Target, a PRD domain-containing protein from Bacillaceae: MNKLEMNKKLTILLEGQIITKQAYDVTNQTYDFLAAKFNKEPIENSEMFWTHMCMALARIEKGEELEGPSQAVVDDIYQTPYMEEIKEVIEFVKDQLHHEFPKEEQDYFYLHLHGVMENNK

Starting minibinder: NELIERLYLFLKVVAEILREDRRDLEQVEAEAPGSDPIMGRVRRIFRRDLEYFLERAVRAFRAMVREAAEEEEQ

This is the structural model for those sequences.
């Protein structure tokens, strides 16, 4: 997905009030951060991640609770070879959002970012 | 009618998002199974995320319809 395609997605989600302006802005900033990290555009096979991310950021801002992944899933994702890279992305997102991440949301981000890293290594 | 056009545009873009995200899921599912156990978890989460997105999109559409109906009553 290139950035223009992602922006079209985010614009309609914002207009439909599915996401917030802050979620829109931070998701855009994260695209630039990842594109620089991978040194490429488009970021391949990432459509689901961008949909998840912008909706997750809106939940975090509203303080909405989400049931996290099972312990078995959590144990698996913490074995990811991309742990350092994933943590770097999550710290960037936290800094832009000015919010702590609930553990449940952070665990889902680990899952998605593992997939994005595998698809764009 | 501007309200109807906005509702149609919203549905059109939501359908496009569903098609794109569905293609992403299908591509992940078509890759060799069992190569990476973490990717197996990612595939399962993709299905759950698609259902969640659809639920939220339907809610947003219903809210837009209610707002349009209220504006027509004036």
């Amino acid at each position: 997905m290139n950035k223009l395609e992602m922006n079209k997605k985010l614009t309609i989600l914002l207009e439909g009030q599915i996401i917030t302006k802050q979620a829109y802005d931070v998701t855009n900033q994260t695209y630039d951060f990842l594109a620089a990290k991978f040194n490429k555009e488009p970021i391949e096979n990432s459509e689901m991640f961008w949909t998840h991310m912008c909706m997750a950021l809106a939940r975090i801002e509203k303080g909405e609770e989400l049931e996290g992944p099972s312990q078995a899933v959590v144990d698996d994702i913490y074995q990811t070879p991309y742990m350092e890279e994933i943590k770097e992305v999550i710290e960037f997102v936290k800094d832009q959002l000015h919010h702590e991440f609930p553990k449940e949301e952070q665990d889902y981000f680990y899952l998605h970012l593992h997939g994005v890293m595998e698809n764009n290594k | 009618n501007e309200l109807i056009e906005r509702l149609y545009l919203f549905l059109k873009v939501v359908a496009e998002i569903l098609r794109e995200d569905r293609r992403d899921l299908e591509q992940v599912e078509a890759e060799a199974p069992g190569s990476d156990p973490i990717m197996g978890r990612v595939r399962r989460i993709f299905r759950r995320d698609l259902e969640y997105f659809l639920e939220r999109a339907v809610r947003a559409f219903r809210a837009m319809v209610r707002e349009a109906a209220e504006e027509e009553e004036q």

The structures here are computed, and each verdict on binding is a prediction from a modeled interface, not a measurement.

## Candidate 1

Problem: A quick check on the binder substitutions D24A, D36L and F46I: predicted gain, loss, or wash?

Solution: A loss against the starting design. Originally, Asp24 hydrogen-bonds to the target's backbone at Glu47 and Met48, loop residue Asp36 bonds to its His114, and Phe46 rests against its Met48 and His112. The replacements cannot make those hydrogen bonds, and the model finds no reliable placement for this candidate.

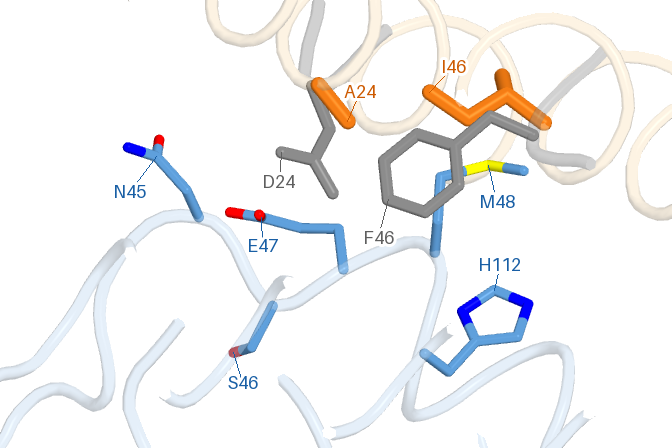
D24A and F46I near target Glu47, Met48 and His112, overlaid on the earlier pose, with old side chains gray, new ones orange and target residues blue. Each close-up shows one of several predicted models, with close polar atoms joined by dashes; the text counts only contacts that most of the models share.

## Candidate 2

Problem: Are V42M and A63R together expected to enhance or reduce affinity?

Solution: Expected to enhance it greatly, so both carry forward into the running best. In the binder's second helix, Met42 keeps valine's contact with the target's Leu111 and also reaches Gly115. Arg63, where alanine made no lasting contact, hydrogen-bonds to the target's Gly16 backbone and lies against Gln17. Longer reach may help at either position.

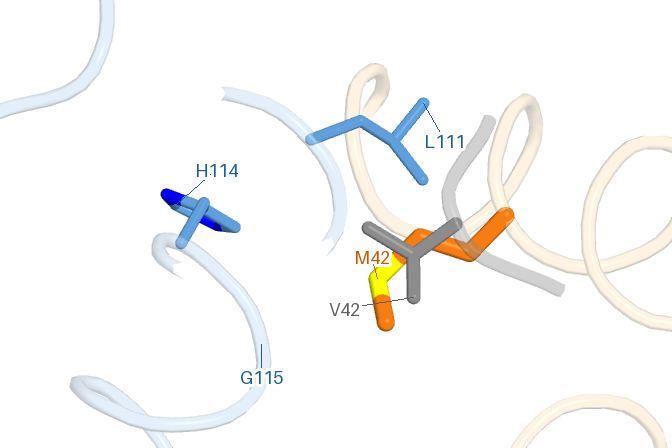
V42M beside target Leu111, His114 and Gly115.

## Candidate 3

Problem: What do E20D, R41D and M42P do to predicted affinity?

Solution: They lower it sharply. In the running best, Arg41 forms a salt bridge with the target's Asp76, which aspartate would probably repel. Proline may distort the helix where Met42 meets the target's Leu111, while Asp20 shortens a side chain lying against its Glu47. No dependable pose emerges to test these ideas.

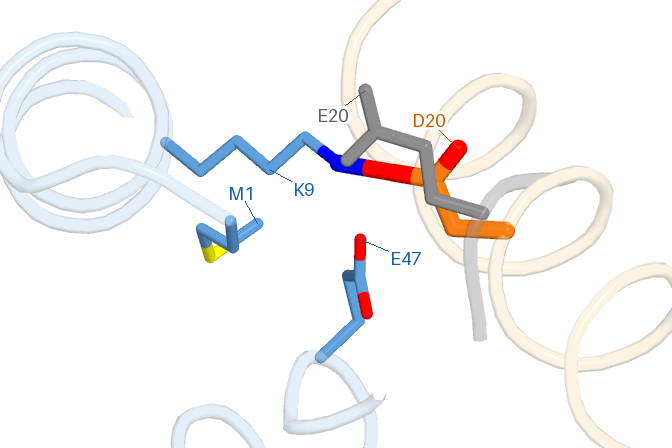
E20D near target Met1, Lys9 and Glu47.

## Candidate 4

Problem: Is the variant with D36S and R63W predicted to improve on the running best?

Solution: No, it is a long step backward. The substitutions replace the binder's hydrogen-bonding partners for the target's His114 and Gly16. Serine may be too short and tryptophan too bulky, though the binder's placement is too uncertain to tell.

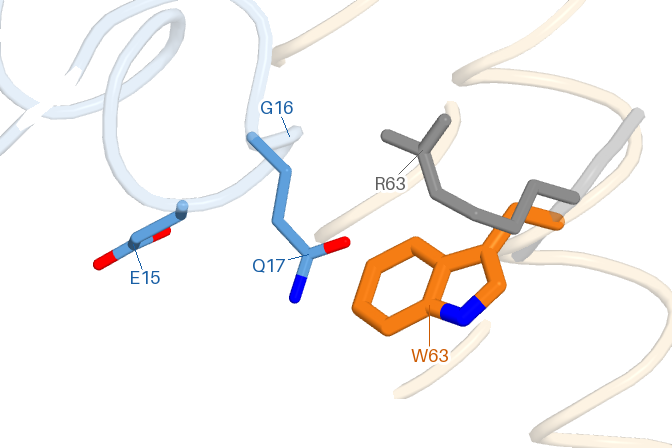
R63W near target Glu15, Gly16 and Gln17.

## Candidate 5

Problem: M42K with F46D: predicted gain, loss, or wash?

Solution: A loss. Lys42 still touches the target's Leu111 and Gly115, but Asp46 keeps only Met48, giving up phenylalanine's contact with His112. Placing charges against this largely nonpolar surface probably costs favorable interactions with water.

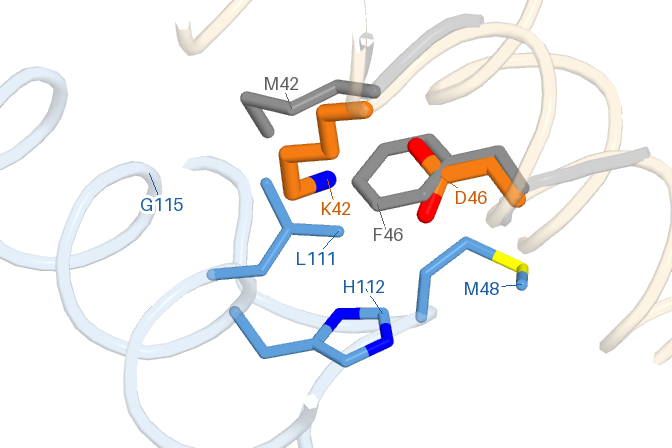
M42K and F46D among target Met48, Leu111, His112 and Gly115.

## Candidate 6

Problem: Should we expect D24A, L25I and Q27E to enhance or reduce affinity?

Solution: To enhance it, and all three join the running best. In the first helix, Ala24 gives up aspartate's backbone hydrogen bonds but removes a negative charge beside the target's Glu47, which may be the benefit. Glu27 loses glutamine's bond to the target's Asn45, and position 25 stays out of contact. The target's Lys9 switches its salt bridge from binder Asp21 to Glu20. Candidate 1 also carried D24A, so the accompanying changes evidently matter.

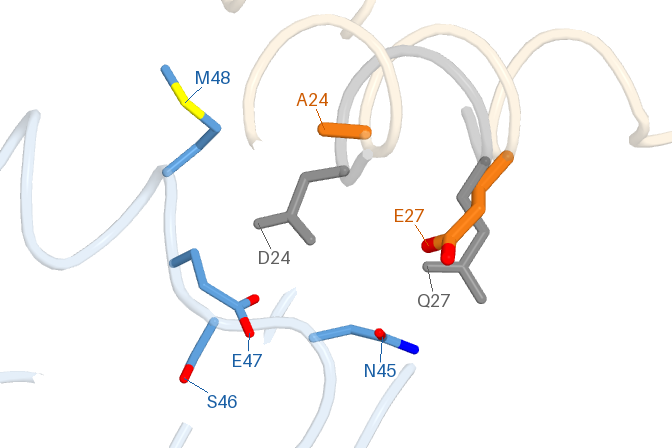
D24A and Q27E beside target Asn45, Ser46, Glu47 and Met48.

## Candidate 7

Problem: What happens to predicted affinity with V13T, R48N and R56E?

Solution: It stays about the same, so the running best stands. Thr13 keeps the target's Ile12 but loses Lys9 and Leu13. Asn48 drops arginine's hydrogen bonds to the target's Glu67 backbone and Tyr108, and Glu56 loses the salt bridge to its Glu64. The contacts do not explain why this costs so little.

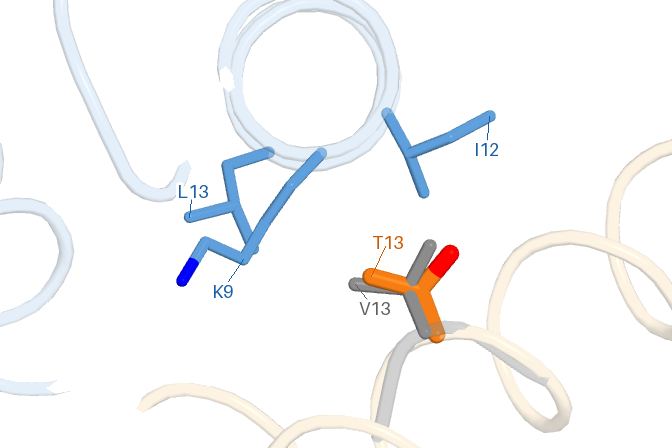
V13T beside target Lys9, Ile12 and Leu13.

## Candidate 8

Problem: Would you predict that I4L, E20R and R48N improve on the running best?

Solution: No, they are a major setback. Arg20 trades glutamate's salt bridge with the target's Lys9 for bridges to Glu5 and Glu47, while binder Met42 and Ile45 lose the target's His112. Position 4 makes no steady contact either way, and Asn48 has none. Since candidate 7 tolerated R48N, suspicion falls on the charge reversal.

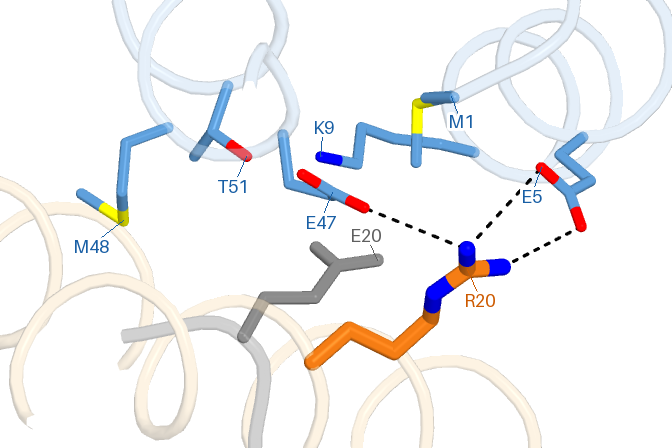
E20R among target Glu5, Lys9 and Glu47.

## Candidate 9

Problem: Do E20K, E27R and F46V add up to a predicted gain, loss, or wash?

Solution: A heavy loss. Lys20 leaves the target's Lys9 for Glu5, and the smaller Val46 no longer reaches its His112. Arg27 gains a hydrogen bond to the target's Asn45 and a salt bridge to Glu47, but these apparently cannot compensate.

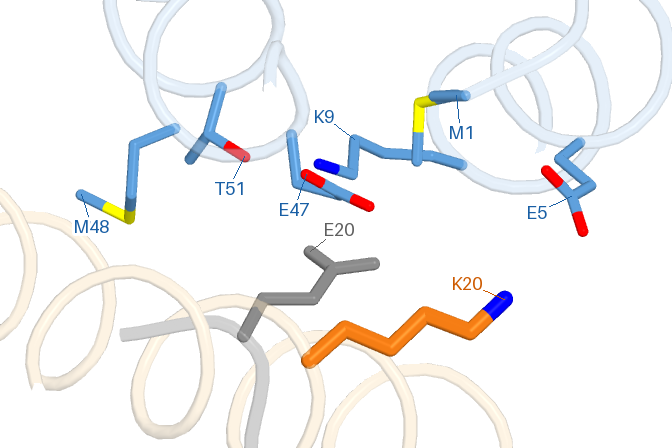
E20K among target Glu5, Lys9 and Glu47.

## Candidate 10

Problem: Is L3A with R41A expected to be affinity-enhancing or affinity-reducing?

Solution: Expected to be reducing. Position 3 makes no lasting target contact, so position 41 is the likelier cause. Alanine there touches the target's Leu111 but surrenders the Asp76 salt bridge and the packing against Val73. Binder Asp36 and Met39 also lose the target's His114.

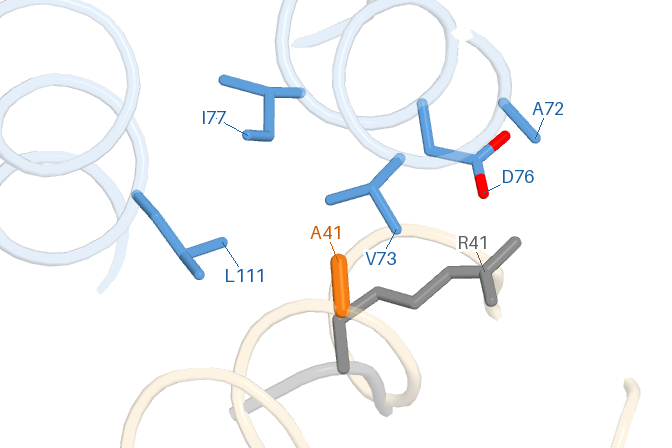
R41A near target Val73, Asp76 and Leu111.

## Candidate 11

Problem: How do M39H, R48S and R63N change predicted affinity?

Solution: They lower it steeply, leaving no trustworthy pose. In the running best, Met39 covers the target's His114 and Gly115, Arg48 bonds to its Glu67 and Tyr108, and Arg63 reaches its Gly16. Shorter polar replacements may miss these partners, but their effects cannot be separated.

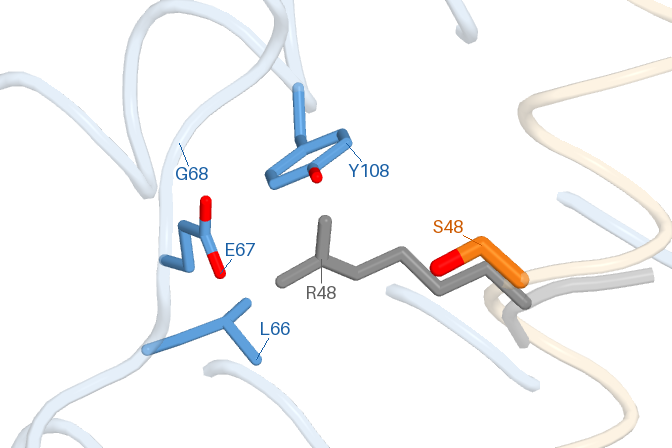
R48S near target Leu66, Glu67, Gly68 and Tyr108.

## Candidate 12

Problem: Is the E20R and I45S variant predicted to beat the running best?

Solution: No, it falls far behind and cannot be placed reliably. Position 20 again loses the acid that pairs with the target's Lys9. Small, polar serine also replaces Ile45, which nestles against the target's Tyr108, Leu111 and His112, probably leaving that patch poorly covered.

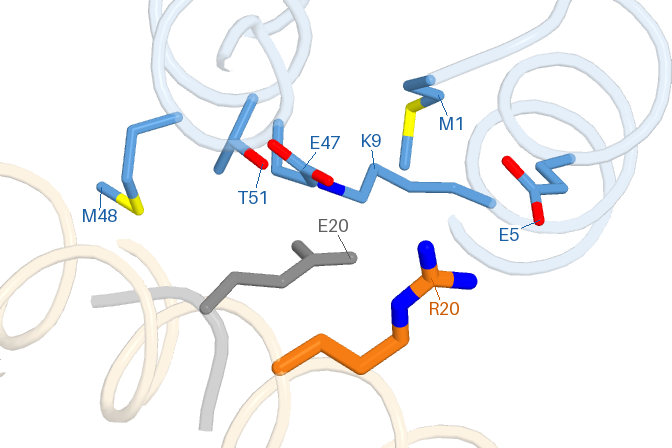
E20R near target Glu5, Lys9 and Glu47.

## Candidate 13

Problem: A quick call on D21N, I38R and R48A: predicted gain, loss, or wash?

Solution: A large loss. Ile38 sits among the target's Asp76, Ile77, Thr80 and His114, whereas Arg38 only grazes Asp76, suggesting that the site prefers a compact hydrophobic group. Asn21 scarcely reaches the target's Met48, Ala48 loses arginine's contacts, and binder Asp36 and Met39 let go of the target's His114.

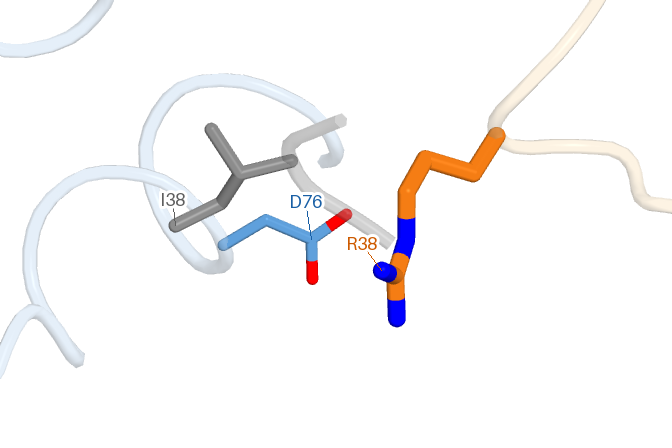
I38R beside target Asp76, with the old binder overlaid on the new pose.

## Candidate 14

Problem: Are I45S and R48N expected to enhance affinity or reduce it?

Solution: Expected to reduce it. Ser45 keeps the target's Tyr108 and hydrogen-bonds to His112 but loses Leu111, while Asn48 only brushes Tyr108. Given candidate 7's tolerance of R48N, the likelier lesson is that a hydrogen bond does not replace isoleucine's packing.

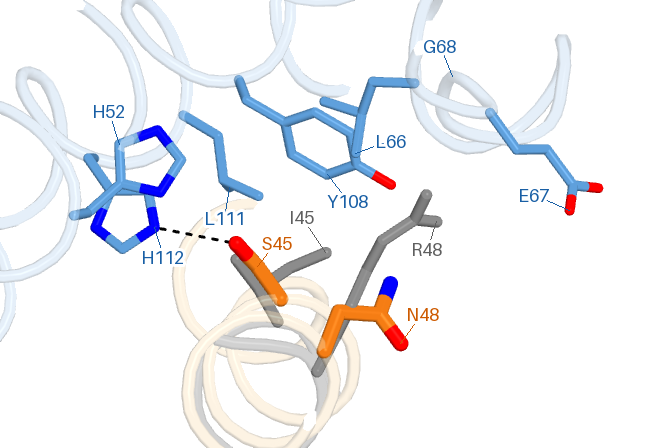
I45S and R48N near target Glu67, Tyr108, Leu111 and His112.

## Candidate 15

Problem: What do F53L and E55R do to predicted affinity?

Solution: They lower it greatly. Phe53 spans the target's Leu13 and Met55, but leucine reaches only Met55. Binder Glu20 also loses the target's Lys9. Position 55 of the binder makes no steady contact before or after, so the missing ring is the more plausible cause.

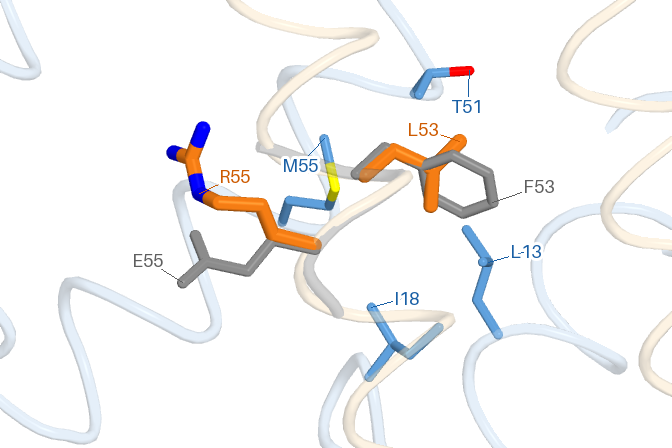
F53L and E55R, with target Leu13, Ile18, Thr51 and Met55.

## Candidate 16

Problem: Are M39A, M42I and Y52W predicted to improve on the running best?

Solution: No, they are a big step backward. Trp52 keeps tyrosine's contacts with the target's Met55, Arg59 and Glu64 and adds Ile18. However, Ala39 loses the target's His114 and Gly115, Ile42 exchanges its His112 for Met48, and binder Ile38 slips off the target's Asp76 and Ile77. Loosening this end of the helix may outweigh any benefit.

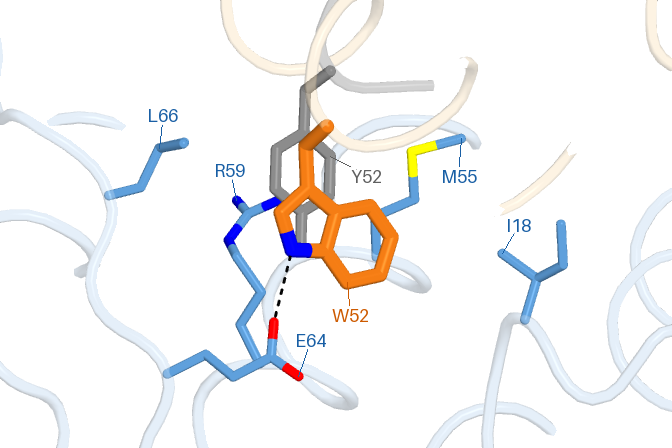
Y52W among target Ile18, Met55, Arg59 and Glu64.

## Candidate 17

Problem: E20A, F53L and A60F: predicted gain, loss, or wash?

Solution: A severe loss. Ala20 forfeits the salt bridge to the target's Lys9, and Leu53 again misses its Leu13, despite touching Ile18. Phe60 meets the target's Gly16 and Gln17 instead of Ile18, possibly crowding binder Arg63, whose backbone bond to the target disappears.

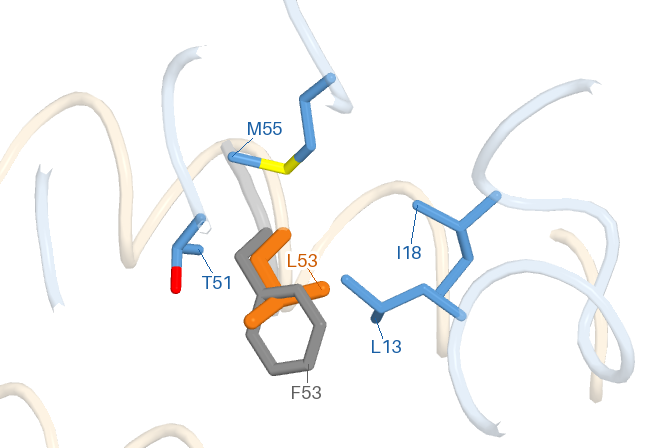
F53L among target Leu13, Ile18, Thr51 and Met55.

## Candidate 18

Problem: Would you expect F46N, D49V and R56A to enhance or reduce affinity?

Solution: Expected to reduce it greatly. The pose shifts as Asn46 loses the target's His112 and Ala56 loses the bridge to its Glu64. Val49 lies against the target's Met48, Thr51 and His52 but cannot reproduce aspartate's hydrogen bonds to His52 and His112, which may help position the helix.

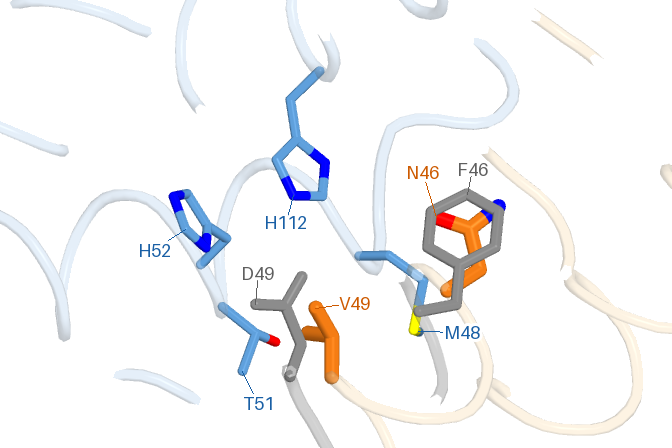
D49V and F46N among target Met48, Thr51, His52 and His112.

## Candidate 19

Problem: What do E20R and R48N do to predicted affinity?

Solution: They lower it sharply. This is candidate 8 without I4L, and the contacts change in the same way: Arg20 turns from the target's Lys9 to Glu5 and Glu47, and Asn48 disengages. I4L is therefore not needed for the decline, and E20R remains the leading suspect.

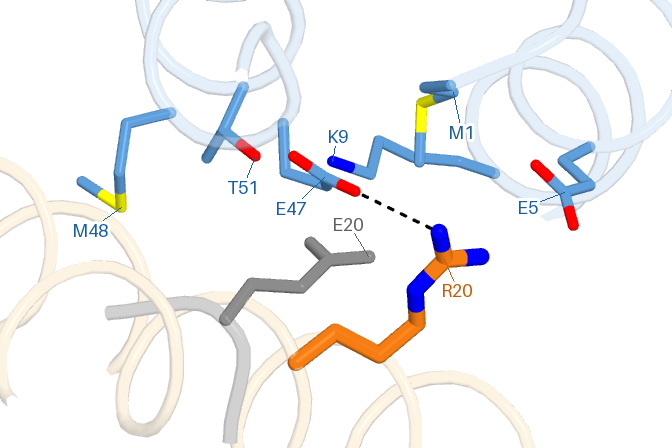
E20R beside target Glu5, Lys9 and Glu47.

## What the predictions favor

Candidate 6 is the best overall. It carries D24A, L25I, Q27E, V42M and A63R, has a confidently modeled interface, and is predicted to bind far better than the start.

Final sequence: NELIERLYLFLKVVAEILREDRRAIEEVEAEAPGSDPIMGRMRRIFRRDLEYFLERAVRAFRRMVREAAEEEEQ

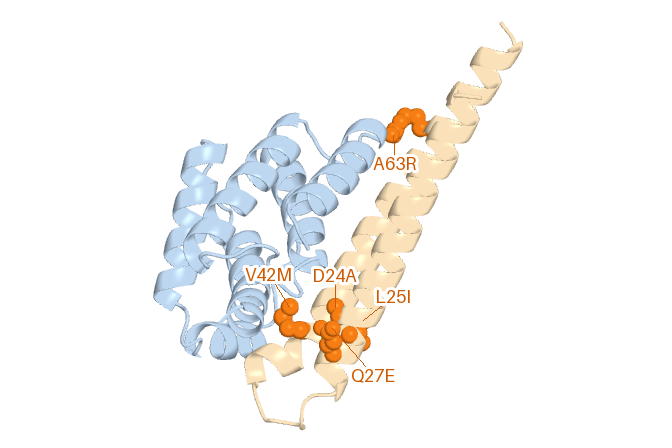
The final complex, with the target pale blue, the binder pale orange and side chains that differ from the start as orange spheres.

Because substitutions came in groups, the preferences at single positions are inferences. The predictions favor a hydrophobic face on the binder's second helix: Ile38, Met39, Met42, Ile45 and Phe46 covering the target around Ile77, Leu111, His112 and His114, and an aromatic Phe53 spanning its Leu13 and Met55.

Around that face, they favor Glu20 for the target's Lys9, Arg41 for its Asp76, Asp36 and Asp49 for its histidines, and Arg63 for its Gly16 backbone. A small, neutral residue appears to suit binder position 24, while positions 13, 48 and 56 seem more forgiving.

They disfavor a positive charge at binder position 20, proline within the second helix, and smaller or charged side chains on the hydrophobic face, even when the change adds a salt bridge or hydrogen bond.